Student: The target is a YtkA-like domain-containing protein from Staphylococcaceae.

Target sequence: MGIIAGCSNEEEPAEMNHDHASEDEVRSLEVDLEVPETAASGETVEFTAHVHSNGEDVPDADSVMFEVLQGEESLEKIEAEHDENGNYTIEHAFDEAGTYTVISHVDAFQLHTMPQKDITVE

Starting nanobody sequence: QVQLVESGGGMVQPGGSLRLSCAASGFTIRFYHLSWVRRAPGKGPEWVSTIWYDGSRKNYADSVKGRFTISRDNAKNTLYLQMNSLKPEDTALYYCAAGQNPYTFEHWGQGTQVTVSS

A model of the two together, with the target as the first chain:
């Protein structure tokens, strides 16, 4: 019983042509966000985004911006510069007690990723 | 428990219109890029459209450009797809998807069926 495989598809490369990475692997953008779980009002803390891709540090991301929110309200947006080893760090102090969300917005390789963590300020 | 639920599919004649919705629960969509992906009978998944987390960029597959409009309402935690000038080729199961990168999909809905035929 023979099966003839008719290949009449004009495969549409354009529908998957948004990638800029090698065909062997999809380009990744990964961020490990470090935010303290708690802080005192007025205490200076650090937010760090470790940016890496396919196992390598990314010292030249197009942008790294930390956004601070309370509930749905965006309170601040702070650009960060590369420190070392793919780490982007800022210092921040919260004047008022409350629970805040910190998001690191990272643009690189025409991708955008935005991990988040909460911090409780007392 | 993260959930995406599509609705608004149905049967429509060629040239007709439908509006799909995707309601999210268990997470806020405001921190995700959102996409529509469709799967026609006997075919693999085909990316349709993506809207960035803040709505600043919208991208469409060439096959739907000018006919489909993606939008989001973060306050209602809902994604939309307005589908105009529908063709039989648009017949598919339509999924919404959410991801932290614009073309990666970490959460998926169950799909809503769109059938375009006379």
């Amino acid at each position: 019983m023979g099966i003839i495989a008719g290949c009449s598809n004009e495969e549409e490369p354009a529908e998957m042509n948004h990638d800029h990475a090698s065909e062997d692997e999809v380009r990744s953008l990964e961020v490990d966000l470090e935010v303290p779980e708690t802080a005192a009002s007025g205490e200076t803390v650090e937010f760090t985004a470790h940016v890496h891709s396919n196992g390598e540090d990314v010292p030249d991301a197009d942008s790294v911006m930390f956004e601070v929110l309370q509930g749905e309200e965006s309170l601040e947006k702070i650009e960060a510069e590369h420190d070392e080893n793919g780490n982007y760090t800022i210092e921040h102090a919260f004047d008022e007690a409350g629970t805040y969300t910190v998001i690191s917005h990272v643009d690189a390789f025409q991708l955008h990723t935005m991990p988040q963590k909460d911090i409780t300020v007392e | 428990q993260v959930q995406l639920v599509e609705s608004g599919g149905g049967m429509v004649q060629p040239g007709g219109s439908l509006r799909l919705s995707c309601a999210a629960s268990g997470f806020t969509i405001r921190f995700y890029h959102l996409s529509w992906v469709r799967r026609a009978p006997g075919k693999g998944p085909e990316w349709v459209s993506t809207i960035w987390y803040d709505g600043s960029r919208k991208n469409y597959a060439d096959s739907v450009k000018g006919r489909f409009t993606i939008s989001r309402d973060n306050a209602k935690n809902t994604l939309y797809l307005q589908m105009n000038s529908l063709k039989p080729e648009d017949t598919a199961l339509y999924y919404c998807a959410a991801g932290q990168n614009p073309y990666t999909f970490e959460h998926w809905g169950q799909g809503t069926q769109v059938t375009v035929s006379s």

Tutor: Every structure and every effect on binding discussed here is computed, not measured.

Student: With residues numbered sequentially along each chain, what does p.Trp52Tyr do to the nanobody?

Tutor: Predicted affinity is higher, and this design becomes the parent sequence. Position 52, in CDR2, rests against target His112 with either ring. The binder shifts, and its Asn101 meets target Thr113, so the smaller ring may let the loops settle more favorably.

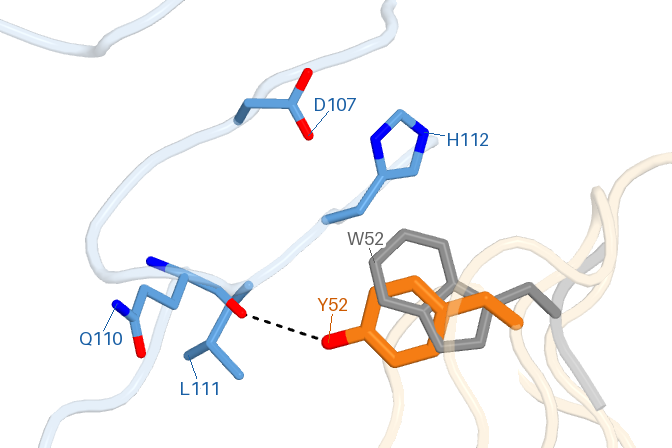
The p.Trp52Tyr edit, with the old side chain gray, the new one orange, and target Asp107, Gln110, Leu111 and His112 blue. Here and below, any dashes link polar atoms that lie close in one sampled model; the text counts only contacts that most of the models share.

Student: What about p.Tyr103Glu in CDR3?

Tutor: It is predicted to be deleterious, so Tyr103 stays. The tyrosine lies against target Ser28 and Leu111 and hydrogen-bonds to the backbone of target Leu29. With glutamate, the binder cannot be placed reliably. A charged group may be a poor neighbor for that leucine-lined patch.

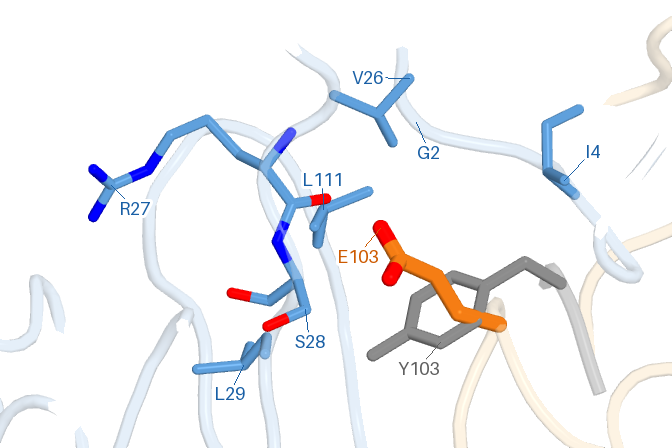
The p.Tyr103Glu edit, with target residues including Ser28, Leu29 and Leu111.

Student: And p.Thr28Phe in CDR1?

Tutor: That is a predicted gain, and it joins the parent sequence. Threonine only grazes target Glu72, whereas phenylalanine rests against it, probably because the larger side chain reaches that loop more easily. The binder shifts, and its His33 loses contact with target Met114.

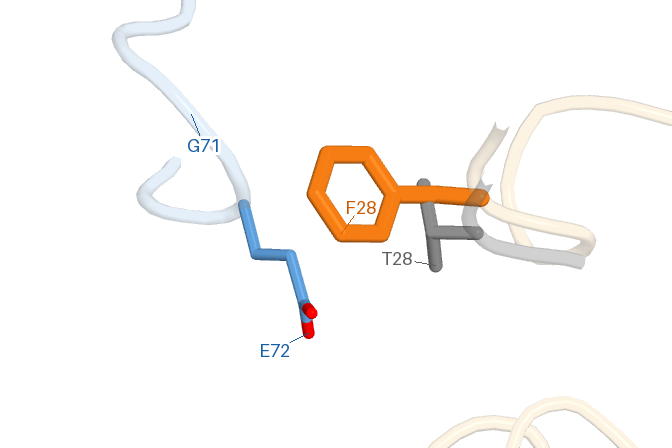
The p.Thr28Phe edit beside target Gly71 and Glu72.

Student: How does p.Phe31Ile + p.Tyr32Leu fare?

Tutor: Predicted affinity is much lower, and neither edit is kept. In CDR1, Phe31 contacts target Leu69, Ile103 and Gln116, but isoleucine misses Leu69. Tyr32 brushes target Met114 and Gln116, while leucine brushes only Met114. As the binder moves, its Arg30 reaches target Leu69 and its His33 regains target Met114. Losing the hydrophobic contact from position 31 may matter, but the two edits cannot be separated.

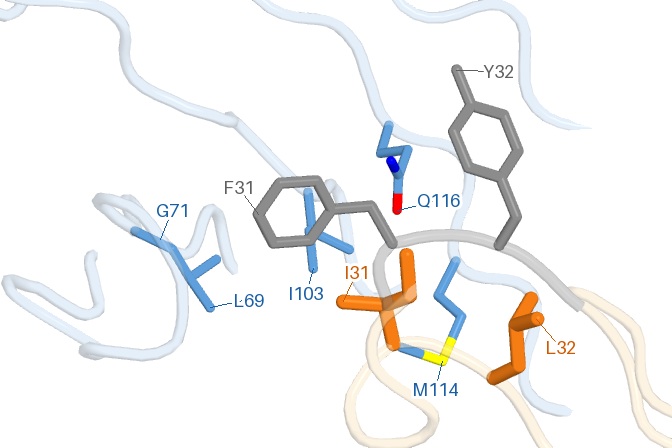
The p.Phe31Ile + p.Tyr32Leu edits, with target Leu69, Ile103, Met114 and Gln116.

Student: What happens with p.Phe28Ile + p.Arg57Leu + p.Phe105Tyr?

Tutor: The combination is a predicted loss, so the parent sequence stands. Ile28 still meets target Glu72, Tyr105 in CDR3 adds a contact with target Ile4, and binder His33 again reaches target Met114. In CDR2, however, leucine gives up the hydrogen bond from Arg57 to the backbone of target Gln110. That is one plausible cost, and losing the ring at 28 is another.

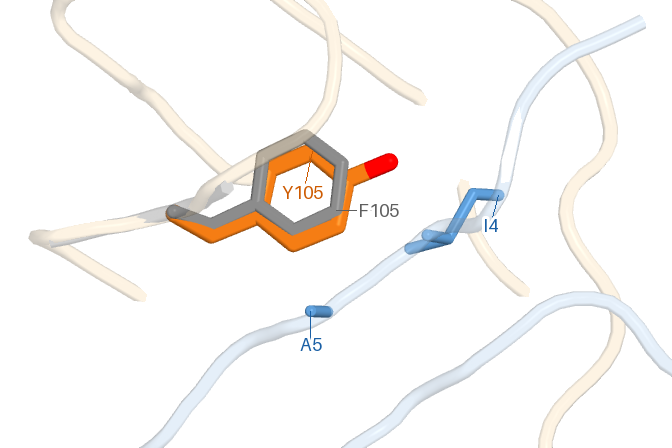
The p.Phe105Tyr edit near target Ile4 and Ala5, with the old binder laid onto the new pose.

Student: What does p.Tyr103Met do?

Tutor: It lowers predicted affinity and is set aside. Methionine keeps the contact with target Leu111 and trades target Ser28 for Val26. The hydrogen bond to the backbone of target Leu29 now comes from binder Asn101 instead. In this parent sequence, the flexible side chain seems an incomplete substitute for tyrosine.

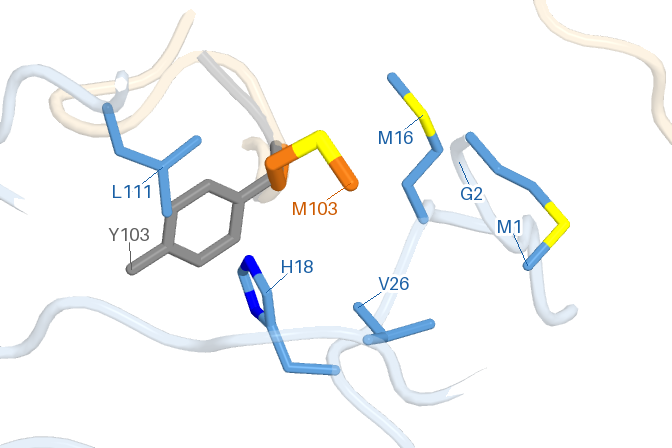
The p.Tyr103Met edit, with target residues including Val26 and Leu111 and the old binder laid onto the new pose.

Student: How about p.His33Gly + p.Arg57Lys?

Tutor: This is predicted to be strongly deleterious, and both edits are dropped. His33, in CDR1, lies against target His112 and hydrogen-bonds to its backbone, while Arg57 bonds to the backbone of target Gln110. The edited binder has no dependable modelled position. Glycine removes a side chain and may loosen the loop, and lysine keeps arginine's charge without its bonding geometry, so either could contribute.

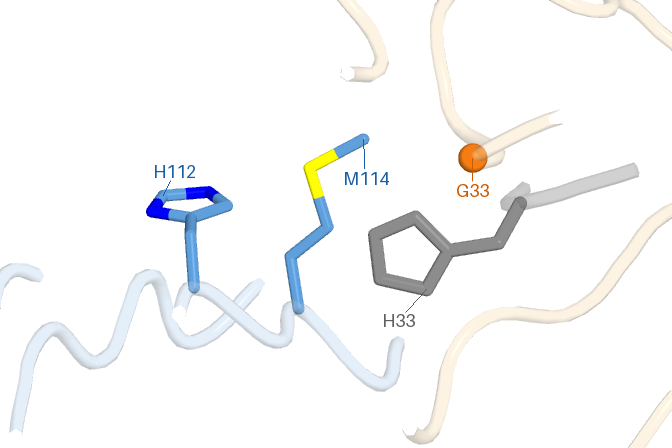
The p.His33Gly edit, with target His112 and Met114.

Student: And p.Tyr52Leu + p.Arg57Asn + p.Asn101Thr?

Tutor: That gives a large predicted loss, leaving the parent sequence unchanged. The original residues engage target His112, Gln110 and Thr113, respectively, and after the edits it is unclear where the binder sits. Disturbing several contacts along one short stretch may be too much, though no single edit can be blamed.

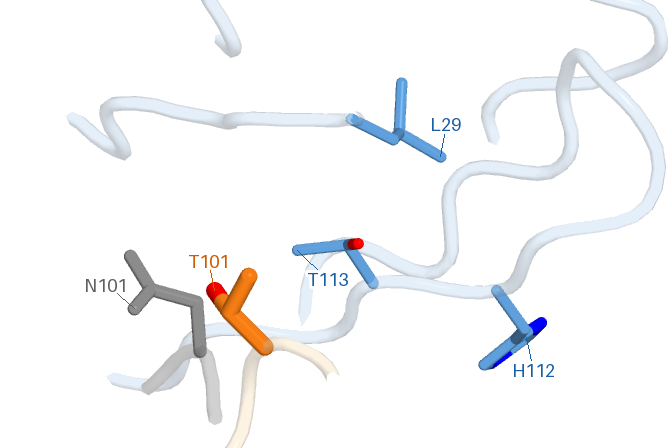
The p.Asn101Thr edit, with target Leu29, His112 and Thr113.

Student: What comes of p.Tyr52Trp + p.Asn101Asp?

Tutor: Predicted affinity falls sharply, and the pair is discarded. Position 52 still touches target His112, and position 101 in CDR3 still touches target Thr113. Binder His33 regains target Met114, but binder Tyr103 loses its bond to the backbone of target Leu29. Tryptophan is already the less favored ring at 52, and aspartate at 101 may add a penalty by bringing an unpaired charge into the interface.

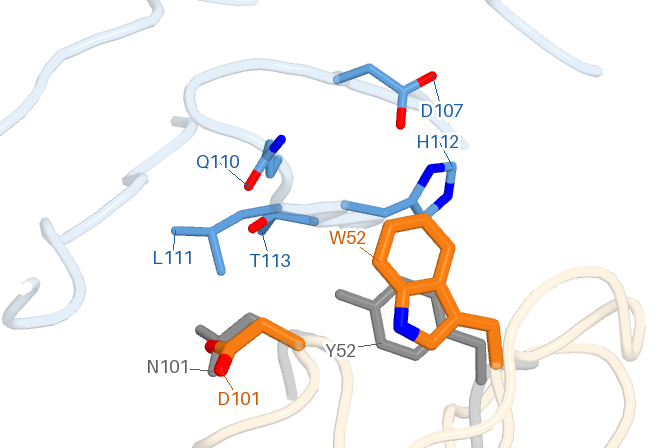
The p.Tyr52Trp + p.Asn101Asp edits, with target residues including Asp107, His112 and Thr113.

Student: What is the effect of p.Tyr53Arg?

Tutor: A large predicted loss, so tyrosine remains. This CDR2 ring nestles against target His105, His112 and Met114, and with arginine no convincing complex emerges. A flexible, positively charged side chain probably cannot replace a flat ring among those histidines and the methionine.

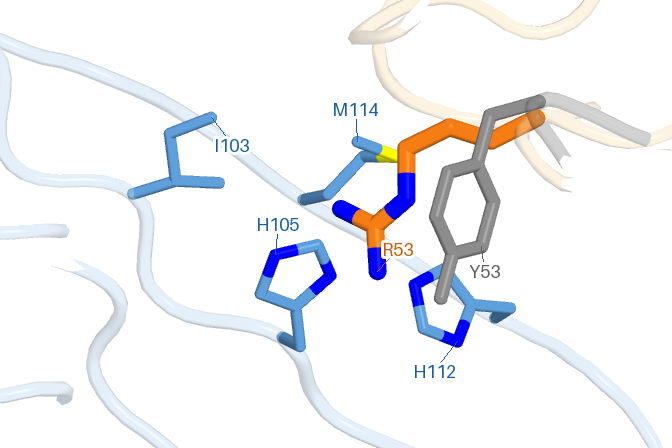
The p.Tyr53Arg variant laid onto the earlier pose, with target Ile103, His105, His112 and Met114.

Student: And p.His33Phe?

Tutor: It is predicted to be strongly deleterious and is not kept. The binder's placement becomes uncertain. Phenylalanine offers a ring but cannot reproduce histidine's hydrogen bond to the backbone of target His112, which suggests that position 33 needs a polar group more than an aromatic surface.

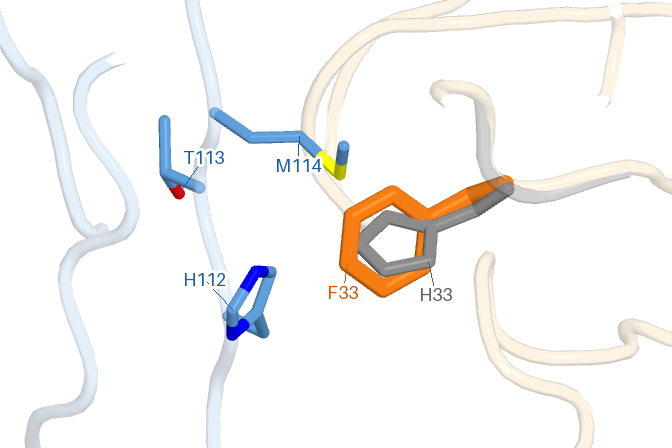
The p.His33Phe variant laid onto the earlier pose, with target His112, Thr113 and Met114.

Student: How does p.Thr50Tyr + p.Tyr53Arg + p.Tyr103Lys turn out?

Tutor: Predicted affinity is far lower, and nothing carries forward. Thr50, in CDR2, has no consistent target contact, but Tyr53 covers the patch around target His112, and Tyr103 meets target Ser28, Leu29 and Leu111. The design yields no trustworthy arrangement. Since p.Tyr53Arg is damaging alone, it could explain the result without help from the others.

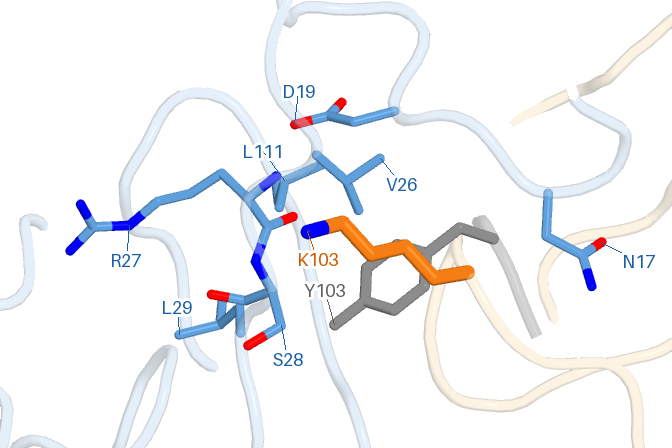
The p.Tyr103Lys edit, with the variant laid onto the earlier pose and target residues including Ser28, Leu29 and Leu111.

Student: What about p.Phe31Leu + p.Thr104Asn?

Tutor: The pair is predicted to be beneficial and enters the parent sequence. Leu31 preserves the contacts with target Leu69, Ile103 and Gln116, and binder Arg30 also reaches Leu69. Position 104, in CDR3, makes no lasting contact before or after. Leucine branches farther from the backbone than isoleucine, which may be why it reaches target Leu69 where Ile31 does not, although the contacts do not clearly explain the gain.

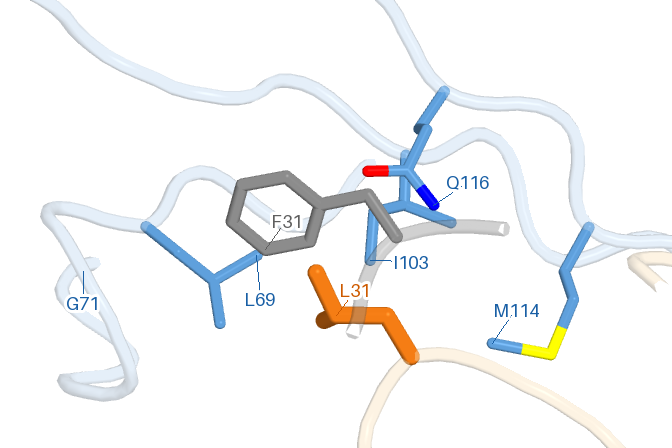
The p.Phe31Leu edit, with target residues including Leu69, Ile103 and Gln116.

Student: What does p.His33Asp + p.Asn101Ser + p.Tyr103Met do?

Tutor: Predicted affinity rises, and all three edits are carried forward. Asp33 hydrogen-bonds to target His112, replacing histidine's backbone bond and its packing against target His112 and Met114. Ser101 keeps the contact with target Thr113, while Met103 gives up all of tyrosine's contacts, which in this parent include a hydrogen bond to target Glu30. The binder resettles: its Gln100 meets target Gln116, its Pro102 meets target His112, and its Arg30 moves from target Leu69 to Glu72.

Because p.Tyr103Met alone is a predicted loss in an earlier parent, the other edits may outweigh it or change what that position needs. None can be credited individually.

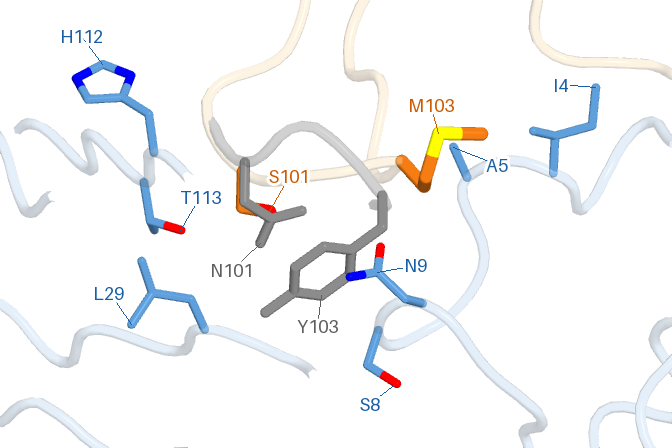
The p.Asn101Ser + p.Tyr103Met edits, with target residues including Ile4, Leu29, His112 and Thr113.

Student: What if position 104 reverts, with p.Asn104Thr?

Tutor: That is predicted to be neutral, and the parent sequence keeps Asn104. Asparagine only skims target Gly6, and threonine has no stable contact, though the binder shifts. This hints that Leu31 accounts for the earlier gain from p.Phe31Leu + p.Thr104Asn, but the surrounding sequence now differs.

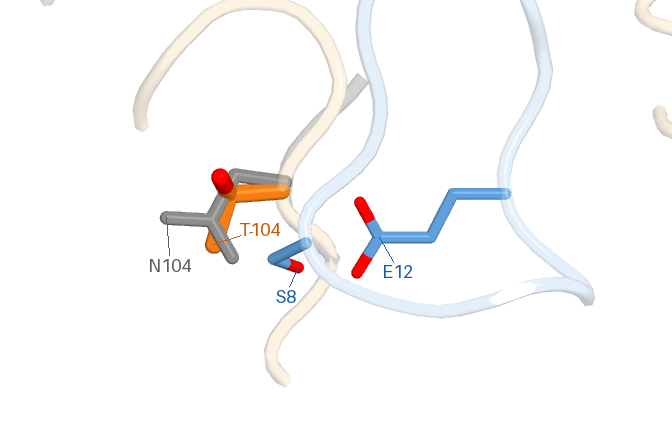
The p.Asn104Thr edit, with target Ser8 and Glu12 and the old binder laid onto the new pose.

Student: And p.Asn104Asp?

Tutor: Predicted affinity is essentially unchanged, so Asn104 stays again. Aspartate loses the faint touch on target Gly6 and finds no steady partner. The charge is probably tolerated because this position hardly engages the target.

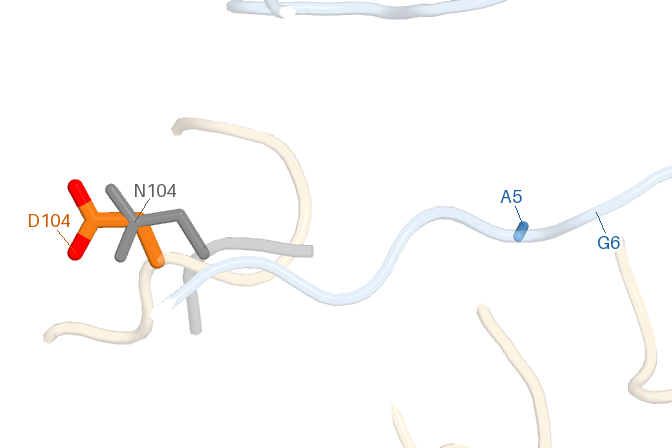
The p.Asn104Asp edit, with target Ala5 and Gly6.

Student: How does p.Leu31Phe + p.Ser101Asn + p.Phe105Pro fare?

Tutor: It brings a large predicted loss and is not adopted. Leu31 now contacts only target Leu69, and phenylalanine adds target Thr101, Ile103 and Gln116. Binder position 101 moves from target Thr113 to Ile4, and proline loses Phe105's light touch on target Ile4 and Ala5. Binder Tyr52 and Gln100 gain hydrogen bonds to target Asp107 and Thr113, respectively, while binder Phe28 leaves target Gly71 and binder Arg30 leaves target Glu72 and Lys77.

These mixed changes do not explain so large a loss. Proline restricts the backbone and may distort CDR3, but its effect is not isolated.

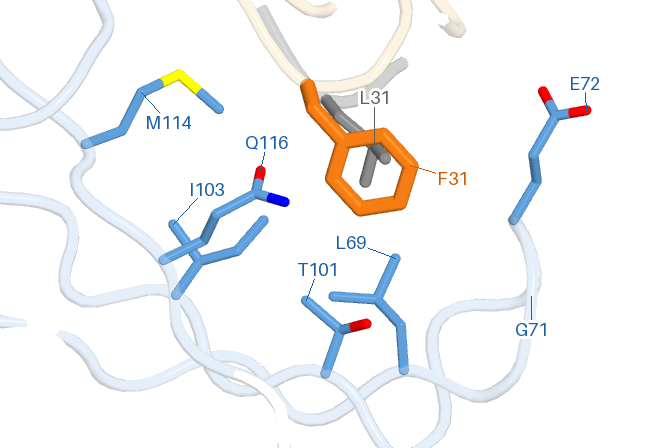
The p.Leu31Phe edit, with target residues including Leu69, Thr101, Ile103 and Gln116.

Student: What about p.Tyr53Val?

Tutor: Predicted affinity is much lower, so Tyr53 is retained. With valine, the binder has no reliable placement. This short side chain probably cannot span target His105, His112 and Met114 as the ring does, so hydrophobicity alone seems insufficient.

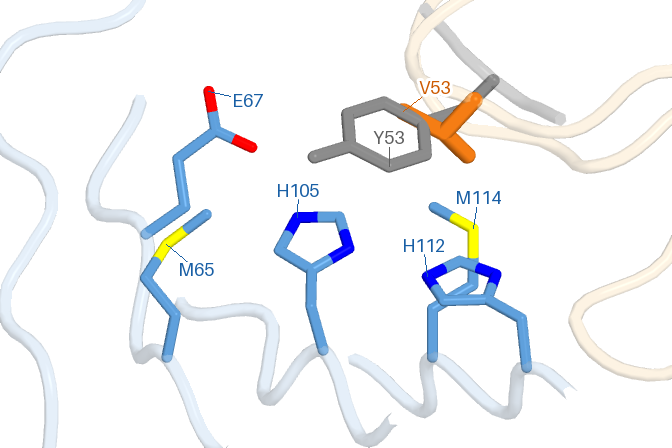
The p.Tyr53Val variant laid onto the earlier pose, with target residues including His105, His112 and Met114.

Student: Which design is best overall?

Tutor: The one carrying p.Thr28Phe + p.Phe31Leu + p.His33Asp + p.Trp52Tyr + p.Asn101Ser + p.Tyr103Met + p.Thr104Asn. Its predicted affinity is far higher than the starting nanobody's, and its interface is modelled with confidence.

Final sequence: QVQLVESGGGMVQPGGSLRLSCAASGFFIRLYDLSWVRRAPGKGPEWVSTIYYDGSRKNYADSVKGRFTISRDNAKNTLYLQMNSLKPEDTALYYCAAGQSPMNFEHWGQGTQVTVSS

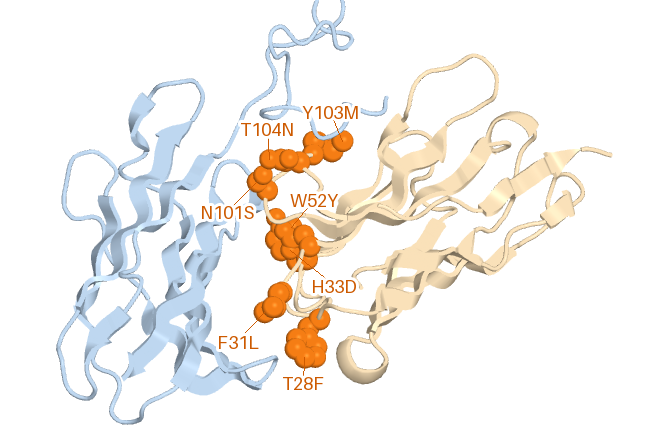
The whole final complex, with the target pale blue, the binder pale orange and the side chains that differ from the start as orange spheres.

Student: So what does this target want from a binder?

Tutor: The predictions favor a binder gathered around the target stretch from Leu111 to Gln116. Tyrosines at binder positions 52 and 53 meet target His112, with Tyr53 also covering target His105 and Met114. Position 33 favors a side chain that can hydrogen-bond to that same His112, as aspartate or histidine does. In CDR3, Gln100 forms a backbone-to-backbone hydrogen bond with target Met114, small polar Ser101 meets target Thr113, and Pro102 lies along target Leu111 to Thr113.

Beside this core, the predictions favor a large ring at 28 against target Gly71 and Glu72, and a hydrophobic residue at 31, such as leucine, that reaches target Leu69. Binder Arg30 forms a salt bridge with target Glu67 despite the nearby like charge of target Lys77, and framework Val37, Pro45 and Trp108 surround target Ile4, though no edit tests these.

Position 104 tolerates several small polar residues, and the preference at 103 seems to depend on the rest of the binder. The predictions argue against arginine or valine at 53, phenylalanine at 33 and glutamate at 103. Glycine at 33, aspartate at 101 and proline at 105 also look best avoided, though that evidence comes only from combined edits.